The target is large ribosomal subunit protein uL29 from *Parabacteroides distasonis*.

Target sequence: MKIAEIRELSTKELLERVDAEVAAYDQKKINHSISPMDNPSQIKQQRRLIARMKTELRQRELNNK

Starting antibody Fv, numbered sequentially along each chain: VH: EVQLVQSGAEVKKPGASVKVSCKASGYTFTSIIMHWVRQAPGQGLEWIGYILQRFRFATYRRKFQGRVTMTADTSTSTVYMELSSLRSEDTAVYYCARDLNRNGSTIPFDYWGQGTLVTVSS VL: DVQVTQSPSSLSASVGDRVTITCRSSQSISSSSSKNDLSWYLHKPGKAPQLLIYEASNRASGVPDRFSGSGSGTDFTLTISSLQPEDFATYYCQQFRGLLFTFGQGTKVEIK

The two are predicted to dock like this:
Amino acid sequence: MKIAEIRELSTKELLERVDAEVAAYDQKKINHSISPMDNPSQIKQQRRLIARMKTELRQRELNNK
Amino acid sequence: EVQLVQSGAEVKKPGASVKVSCKASGYTFTSIIMHWVRQAPGQGLEWIGYILQRFRFATYRRKFQGRVTMTADTSTSTVYMELSSLRSEDTAVYYCARDLNRNGSTIPFDYWGQGTLVTVSS
Amino acid sequence: DVQVTQSPSSLSASVGDRVTITCRSSQSISSSSSKNDLSWYLHKPGKAPQLLIYEASNRASGVPDRFSGSGSGTDFTLTISSLQPEDFATYYCQQFRGLLFTFGQGTKVEIK
Repeated sequence: MKIAEIRELSTKELLERVDAEVAAYDQKKINHSISPMDNPSQIKQQRRLIARMKTELRQRELNNK
Repeated sequence: EVQLVQSGAEVKKPGASVKVSCKASGYTFTSIIMHWVRQAPGQGLEWIGYILQRFRFATYRRKFQGRVTMTADTSTSTVYMELSSLRSEDTAVYYCARDLNRNGSTIPFDYWGQGTLVTVSS
Repeated sequence: DVQVTQSPSSLSASVGDRVTITCRSSQSISSSSSKNDLSWYLHKPGKAPQLLIYEASNRASGVPDRFSGSGSGTDFTLTISSLQPEDFATYYCQQFRGLLFTFGQGTKVEIK
């Protein structure tokens, strides 16, 4: 998901999406720890997506007036 | 059955702090965005901020930044709002209100706590 | 930031009257999914606010069908088709498009 797509979300939609992505990320870390998979790039990509969403939320907070 | 039960009324002096609790039951606490709203006497509803517990992320209205801290305790299914450096204009009824469930669309502010009266008087 | 302004600030009405309250947003509330993240609440002194309408037009569970919401973009309306004794209260709109989830200033509906 690109930053332009993230910026089109309402703040409510963005909060819902980031919560879902964090939950999915946490589950992937647990699954990898229990039964390691040959797919570490998905975990890294998801961490980066979460970071972009967090940055957008903070930018919206800072740009409030 | 979803319930949000808040701590009891408090009387504080100017300059003190207050910590209001909101205990959730009847749904999965880990998928919670908890908002805080207040109403001072004769005034409208004022949104204070929220905490997204899973992400450990909170956002506060600018007028409260530096004086408000929101936290959550998953083991007791409780969120807290602490307001410091109290002034007489902070006298209000404080409400918690639920927003988000995990992996689903939620109806915003569908459940509210009963309210907690905080009185700041000298 | 996104601000919402209600009109009127107060009104007097009789049981059975049709009541219309407006909420105007400083910016469009419509999302890319065409949802209008705007809610309406009823609030009586000593009680928690009660959700009436979400996403501009959806009635919350248990809300009588005399309450309806409409509008999109910047202009939204709450309509009470036939006012009942329990409907004398203060009504608030709230937006979820902006950074802060701000409420309108409220509309007090009083008995005439």

Every structure, and every gain, loss or neutral effect described here, is a computational estimate rather than a measurement.

## Variant 1: CDR-H3 and CDR-L3

The first variant combines H:Thr106→Lys + L:Leu99→Trp (H: and L: mark the binder's heavy and light chains; target residues have no prefix). The starting Fv, which serves as the working design, cannot be placed reliably on the target, so neither original residue has assignable contacts. The result is a loss of predicted affinity. The variant's placement is also uncertain, leaving the effects of added charge and bulk unexplained.

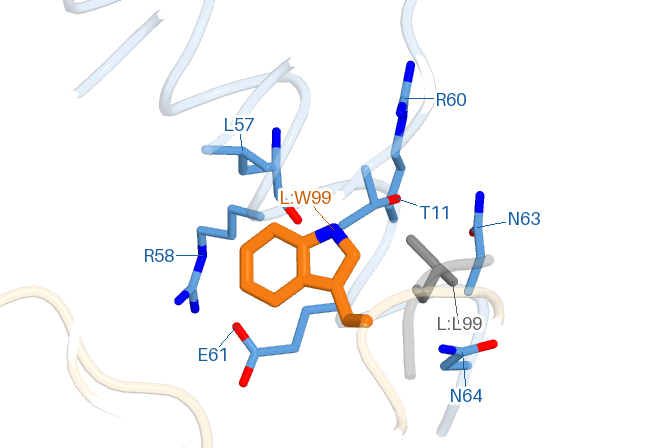
L:Leu99→Trp is shown with the old side chain in gray, the new one in orange, and target residues, including Thr11, Leu57 and Arg60, in blue. Here and below, any dashes link polar atoms that lie close in one sampled model; the description keeps to bonds found in a majority of the models.

## Variant 2: CDR-H2 and CDR-H3

H:Leu52→Arg + H:Asn103→Trp exchanges an aliphatic side chain for a cation and a small amide for an indole, at positions without established partners. The resulting binder is predicted to grip the target less firmly than the working design. No dependable binding mode emerges to show which substitution is responsible.

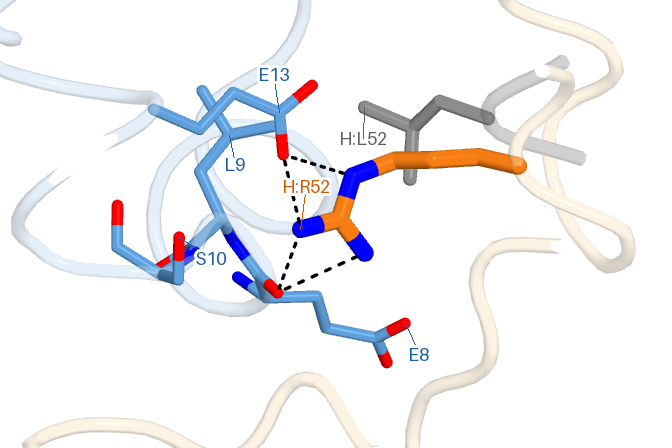
H:Leu52→Arg is shown with target Glu8, Leu9, Ser10 and Glu13, the old binder superposed on the new pose.

## Variant 3: Three loops

H:Phe55→Glu + H:Pro108→Asp + L:Leu99→His replaces nonpolar residues in CDR-H2, CDR-H3 and CDR-L3, none with defined contacts. Together they weaken predicted binding. Lost hydrophobic surface or added negative charge could contribute, but the complex is too uncertain to say.

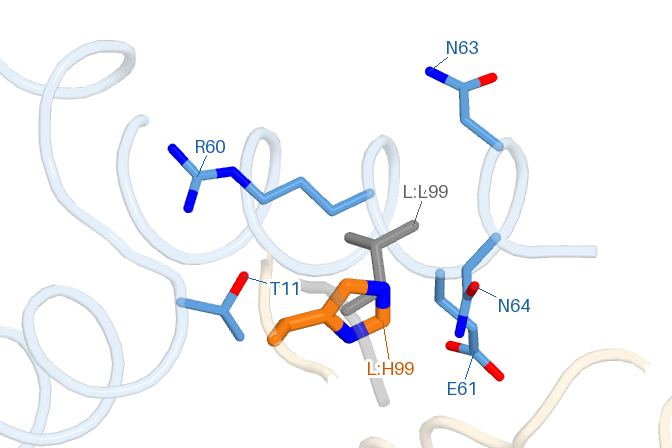
L:Leu99→His appears with target residues including Thr11, Arg60 and Glu61.

## Variant 4: CDR-H2 and CDR-L3

H:Ala58→Ile + L:Phe96→Gly adds a branched side chain to one loop and removes a ring from the other, again without known partners. The computed effect is inconsequential, and the working design is retained. With the orientation still unresolved, two neutral substitutions cannot be distinguished from two that cancel.

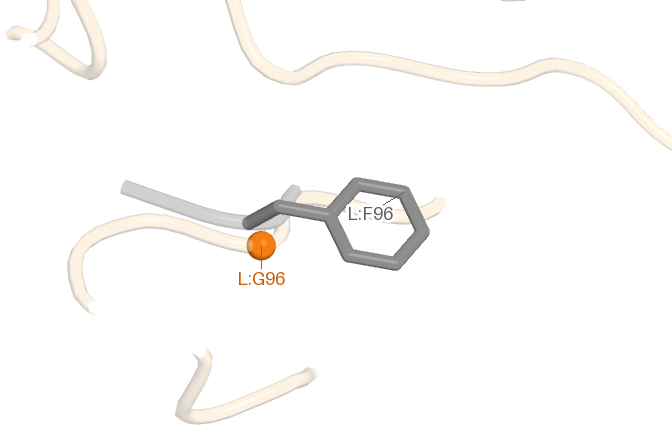
L:Phe96→Gly is shown with the old binder superposed on the new pose and no target residue near enough to draw.

## Variant 5: Isoleucine in CDR-L1

L:Asp37→Ile replaces a carboxylate of undetermined contacts with a branched hydrocarbon. The modelled association is disfavored relative to the working design. The loss belongs to this one substitution, although no reliable geometry explains it.

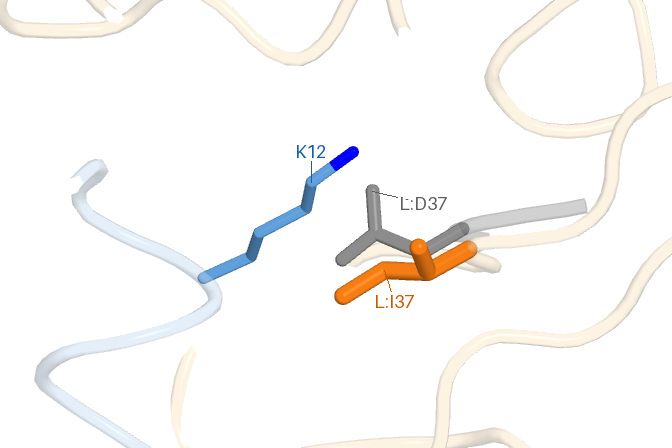
L:Asp37→Ile is shown with target Lys12, the old binder overlaid on the new pose.

## Variant 6: Tyrosine in CDR-L1

L:Asp37→Tyr puts a phenol in place of the same aspartate. Predicted affinity falls, and the binder remains without a settled position. Both replacements are larger and uncharged, which suggests that the aspartate's charge or compactness is useful.

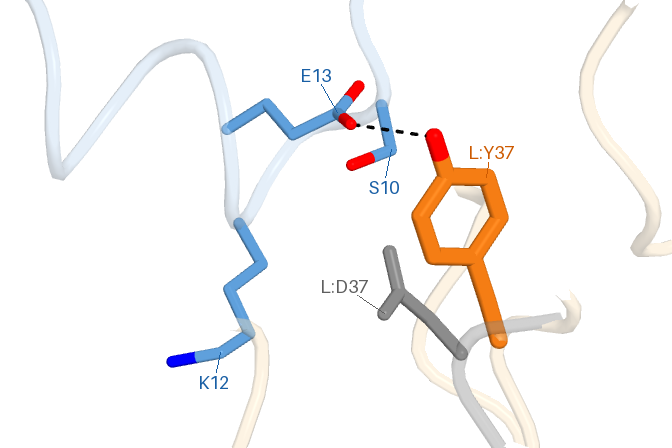
L:Asp37→Tyr appears alongside target Ser10, Lys12 and Glu13.

## Variant 7: CDR-H3 and CDR-L3

H:Gly104→Phe + L:Leu99→Met alters two residues whose contacts in the starting Fv are unknown. This binder is expected to grip the target more firmly, and it becomes the working design.

The complex now has an interpretable geometry. H:Phe104 rests against Glu13 and forms a backbone hydrogen bond with Glu16, while L:Met99 lies against Thr11, Leu57 and Arg60. Flexible, unbranched methionine may fit this partly nonpolar surface better than leucine, tryptophan or histidine, but no variant changes this position alone, so the credit belongs to the pair.

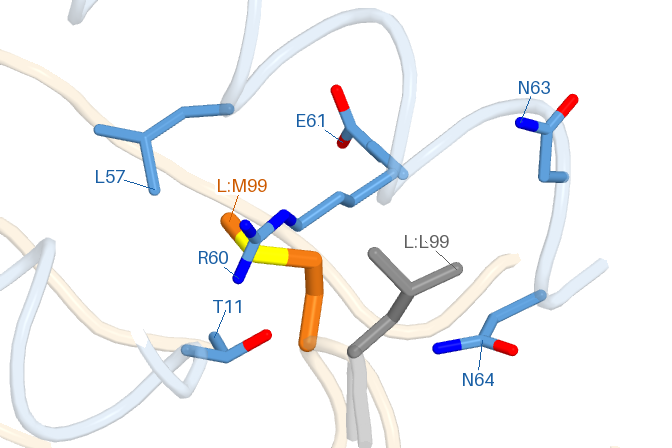
L:Leu99→Met is shown with target residues including Thr11, Leu57, Arg60 and Glu61.

## Variant 8: Two phenylalanines

H:Phe55→Ile + L:Phe96→Gly removes a CDR-H2 ring that contacts Val18, Val22, Ile50 and Lys54, and a CDR-L3 ring that contacts Thr11 and Lys12. The pair strengthens predicted binding and is carried forward.

H:Ile55 sits against Val18, Asp19 and Val22, with a backbone hydrogen bond to Lys54, whereas L:Gly96 has no persistent partner. L:Met99 trades Leu57 for Lys12 and Leu15, and L:Leu100 reaches Asn64; H:Phe57 loses its packing against Lys54, as does H:Thr106 against Lys12. Removing bulk plausibly lets the loops resettle on the target helices, though the individual contributions are not separable.

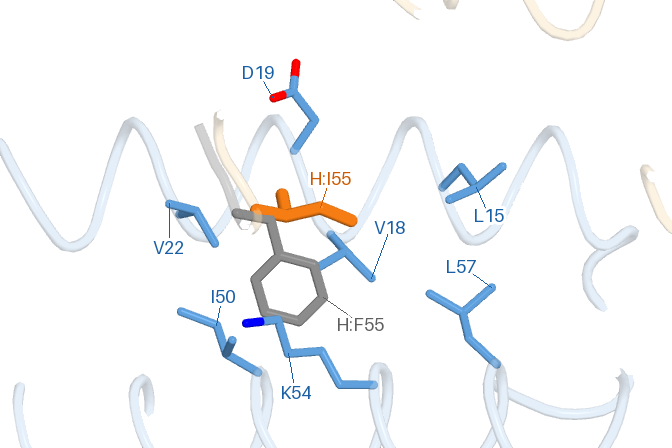
H:Phe55→Ile is shown with target residues including Val18, Asp19, Val22 and Lys54.

## Variant 9: Two charges and a leucine

H:Arg54→Tyr + H:Asp99→Phe + L:Leu100→Gln spans three loops. In CDR-H2, H:Arg54 forms a salt bridge with Asp19 and lies along Val22 and Ala23; in CDR-H3, H:Asp99 pairs with Lys12; in CDR-L3, L:Leu100 touches Asn64. The combination is computed to be severely detrimental.

The binder can no longer be placed with confidence. Neutral aromatics cannot reproduce either salt bridge, making lost charge complementarity a likely cause, although the glutamine may also contribute.

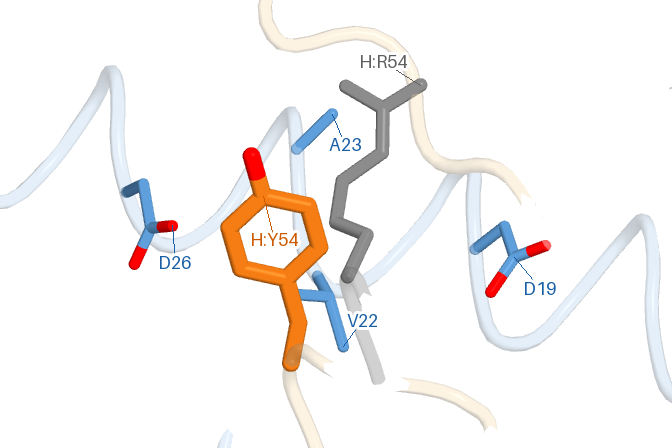
H:Arg54→Tyr appears with target Asp19, Val22, Ala23 and Asp26.

## Variant 10: CDR-H2 and CDR-H3

In H:Leu52→Val + H:Leu100→Gln + H:Ser105→Gln, the first original residue contacts Leu15, and the other two make backbone hydrogen bonds with Lys12. Association is predicted to be less favorable than for the working design.

H:Val52 still reaches Leu15, but both glutamines only graze Lys12. Backbone hydrogen bonds from H:Ile55 to Lys54 and H:Asn103 to Glu16 also disappear. New packing by H:Ser31 and H:Ile33 apparently fails to compensate, and the pattern illustrates how changing side chains can disturb backbone interactions.

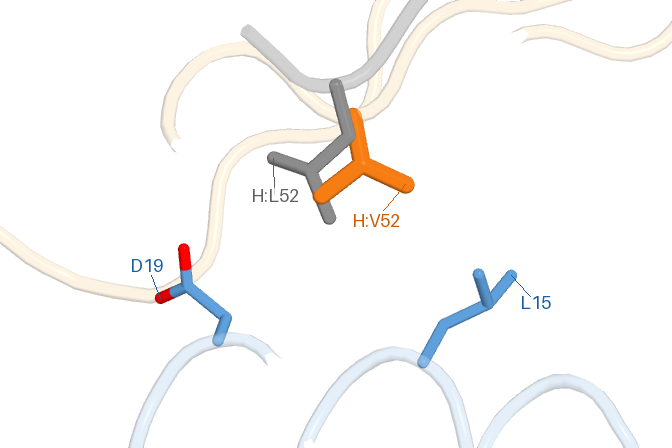
H:Leu52→Val is shown beside target Leu15 and Asp19.

## Variant 11: An arginine in CDR-L3

L:Arg97→Ile removes a positive charge that has no stable contact with the target. Predicted affinity is at about parity, so the working design stands. The isoleucine likewise finds no partner, consistent with a position that contributes little. Elsewhere, gains such as a hydrogen bond from H:Arg62 to Asn64 accompany losses such as reduced packing by H:Arg54.

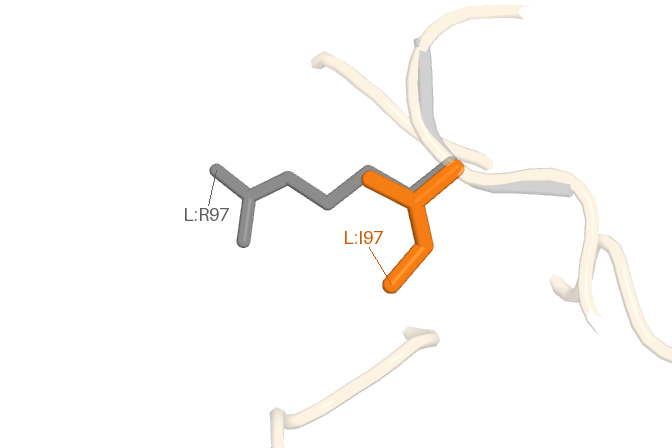
L:Arg97→Ile is shown with no target residue within drawing distance.

## Variant 12: A threonine in CDR-H3

H:Thr106→Leu enlarges a residue that only brushes Lys12. The modelled binder holds the target about as firmly as the working design and is not adopted. Leucine does pack against Lys12, as does H:Asn101, and H:Leu52 reaches Asp19. Additional contact with a flexible lysine may simply be worth little.

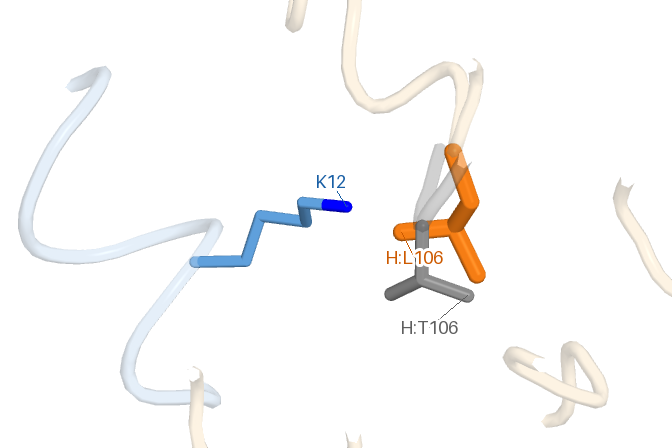
H:Thr106→Leu appears next to target Lys12.

## Variant 13: CDR-H1, CDR-H3 and CDR-L3

H:Ile33→Tyr + H:Phe104→Arg + L:Leu100→Gln replaces an isoleucine in marginal contact with Lys12 and Leu15, the phenylalanine that engages Glu13 and Glu16, and the leucine beside Asn64. The substitutions greatly weaken predicted binding.

No trustworthy arrangement of the complex remains. Tyrosine might crowd the interface, or arginine might fail to replace the ring's packing. The glutamine also occurs in the sharply disfavored variant 9, but is not isolated in either case.

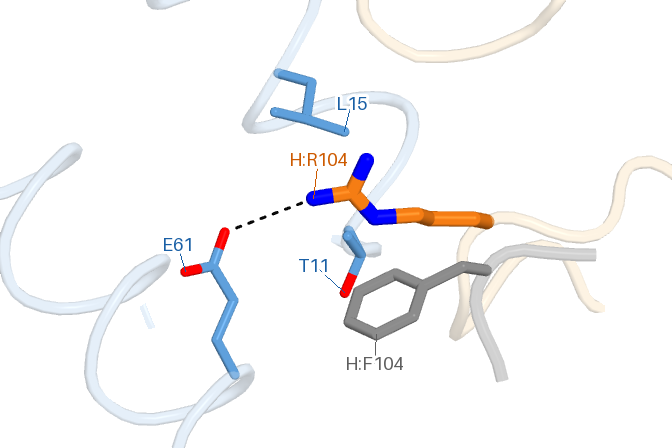
H:Phe104→Arg is shown with target Thr11, Leu15 and Glu61, the old binder superposed on the new pose.

## Variant 14: An arginine in CDR-H2

H:Arg56→Asp reverses the charge of a residue with no lasting target contact. The change is computed to be essentially neutral and is not kept. Aspartate is equally unengaged, which probably explains the tolerance. Shifts elsewhere may offset one another: H:Arg102 gains a salt bridge with Asp19, for example, while H:Arg54 leaves Val22 and Ala23.

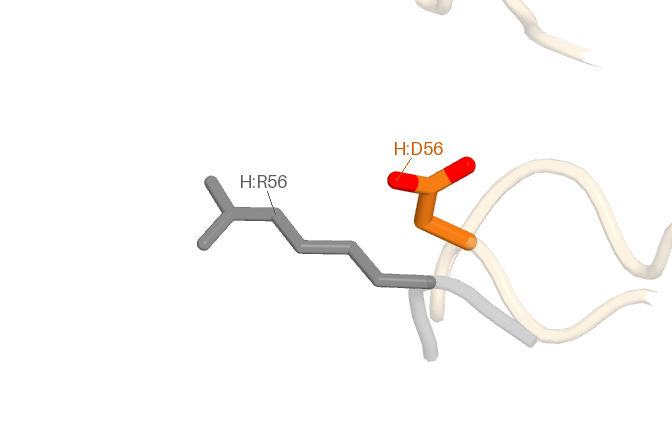
H:Arg56→Asp is shown without target residues, none being close enough to draw.

## Variant 15: Tryptophan in CDR-H2

H:Ile55→Trp replaces the residue that packs against Val18, Asp19 and Val22 and makes a backbone hydrogen bond with Lys54. Its predicted association is strongly disfavored relative to the working design.

The indole contacts Leu15, Val18, Lys54 and Leu57, giving up Asp19, Val22 and the hydrogen bond, while neighboring H:Arg54 loses Val22 and Ala23. The ring is probably too large for the site that isoleucine occupies, so hydrophobicity alone appears insufficient here.

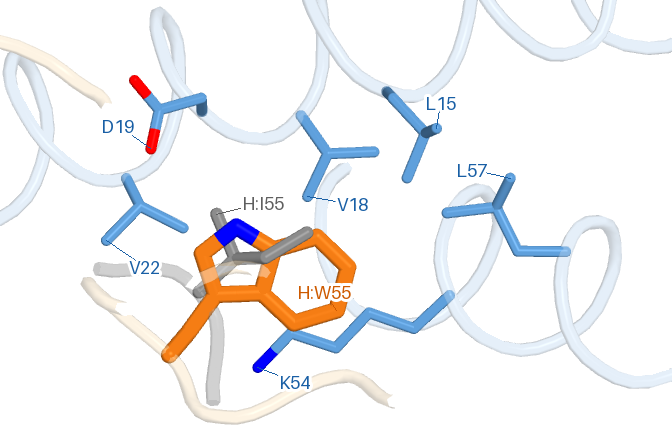
H:Ile55→Trp appears with target residues including Leu15, Val18, Val22 and Leu57.

## Variant 16: Heavy-chain aromatics

H:Tyr50→Phe + H:Phe57→Trp + H:Ser105→Trp alters CDR-H2 and CDR-H3. The tyrosine contacts Leu15, the phenylalanine contacts Leu15, Leu57 and Arg58, and the serine has a backbone hydrogen bond with Lys12. The variant brings a gain in predicted affinity and becomes the working design.

H:Trp57 lies across Lys54, Leu57 and Arg58, whereas H:Phe50 only skims Leu15 and H:Trp105 only skims Glu16. L:Gly96 gains a backbone hydrogen bond with Lys12, and L:Met99 moves from Lys12 to Leu57 and Glu61. A broad indole suits the long aliphatic stems of lysine and arginine, which may explain part of the gain, but any of the three substitutions could contribute.

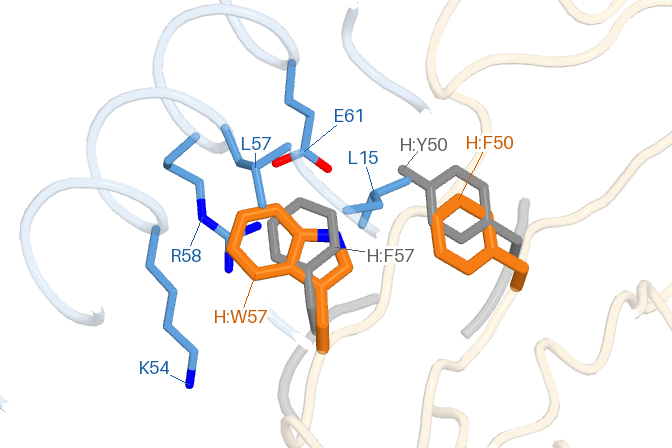
H:Phe57→Trp and H:Tyr50→Phe are shown with target Leu15, Lys54, Leu57, Arg58 and Glu61.

## Variant 17: Valine in CDR-H2

H:Ile55→Val trims one carbon from the residue that contacts Val18, Asp19 and Val22 and has a backbone hydrogen bond with Lys54. The resulting binder is predicted to grip more firmly than the working design and replaces it.

Valine keeps the same packing partners, and H:Phe50 now settles against Leu15. The hydrogen bond is lost, along with a salt bridge from L:Asp37 to Lys12 and the contact of L:Leu100 with Asn64. The contacts alone therefore do not explain the gain, but a preference for compact, β-branched side chains would fit the results with phenylalanine, glutamate, isoleucine and tryptophan.

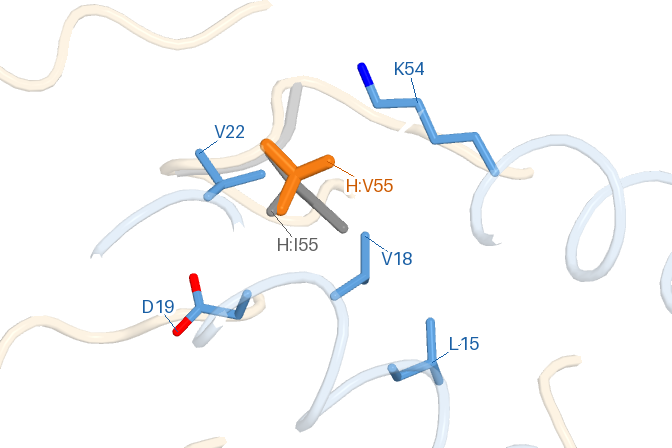
H:Ile55→Val is shown with target Leu15, Val18, Asp19, Val22 and Lys54.

## What the predictions favor

Variant 17 is the best design overall, with predicted binding far better than that of the starting Fv and an interface modelled with moderate confidence. It carries H:Tyr50→Phe + H:Phe55→Val + H:Phe57→Trp + H:Gly104→Phe + H:Ser105→Trp + L:Phe96→Gly + L:Leu99→Met.

Final sequence: VH: EVQLVQSGAEVKKPGASVKVSCKASGYTFTSIIMHWVRQAPGQGLEWIGFILQRVRWATYRRKFQGRVTMTADTSTSTVYMELSSLRSEDTAVYYCARDLNRNFWTIPFDYWGQGTLVTVSS VL: DVQVTQSPSSLSASVGDRVTITCRSSQSISSSSSKNDLSWYLHKPGKAPQLLIYEASNRASGVPDRFSGSGSGTDFTLTISSLQPEDFATYYCQQGRGMLFTFGQGTKVEIK

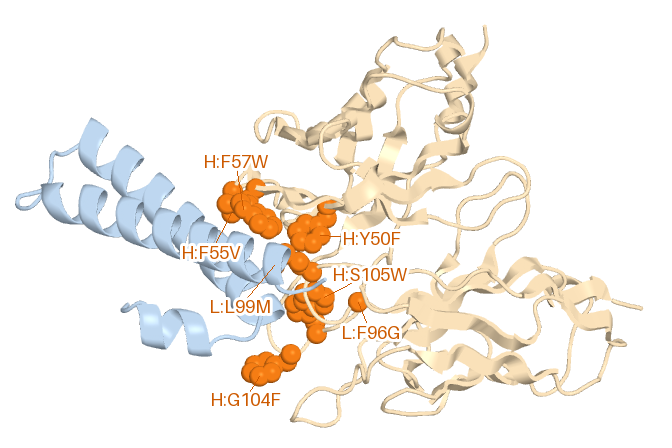
The final complex is shown with the target in pale blue, the binder in pale orange, and side chains that differ from the start as orange spheres.

CDR-H2 carries much of the modelled interface. The clearest preference, supported by single substitutions, is for a small branched residue such as H:Val55 against Val18, Asp19 and Val22. Around it, the predictions favor a long cation, H:Arg54, paired with Asp19; nonpolar H:Phe50 and H:Leu52 against Leu15; and a broad aromatic, H:Trp57, over Lys54, Leu57 and Arg58. H:Ala58 and H:Thr59 add hydrogen bonds to Arg58 and Glu61, respectively, and H:Ile32 in CDR-H1 contacts Asp19.

CDR-H3 and CDR-L3 converge on Lys12, which packs against H:Trp105 and forms backbone hydrogen bonds with L:Gly96 and L:Gly98. Nearby, H:Asn103 makes a backbone hydrogen bond with Glu16, and flexible, nonpolar L:Met99 spans Thr11, Leu57, Arg60 and Glu61. Apart from H:Val55, these assignments rest on combined substitutions or on the modelled structure alone.

The predictions argue against a bulky ring in place of H:Val55, larger neutral replacements for L:Asp37, and combinations that remove the charged partners of Asp19 and Lys12 or disrupt several backbone hydrogen bonds. Changing unengaged residues such as H:Arg56 and L:Arg97 offers little. Overall, they favor nonpolar side chains sized to fit the target's helical surface, bordered by complementary charges and hydrogen bonds.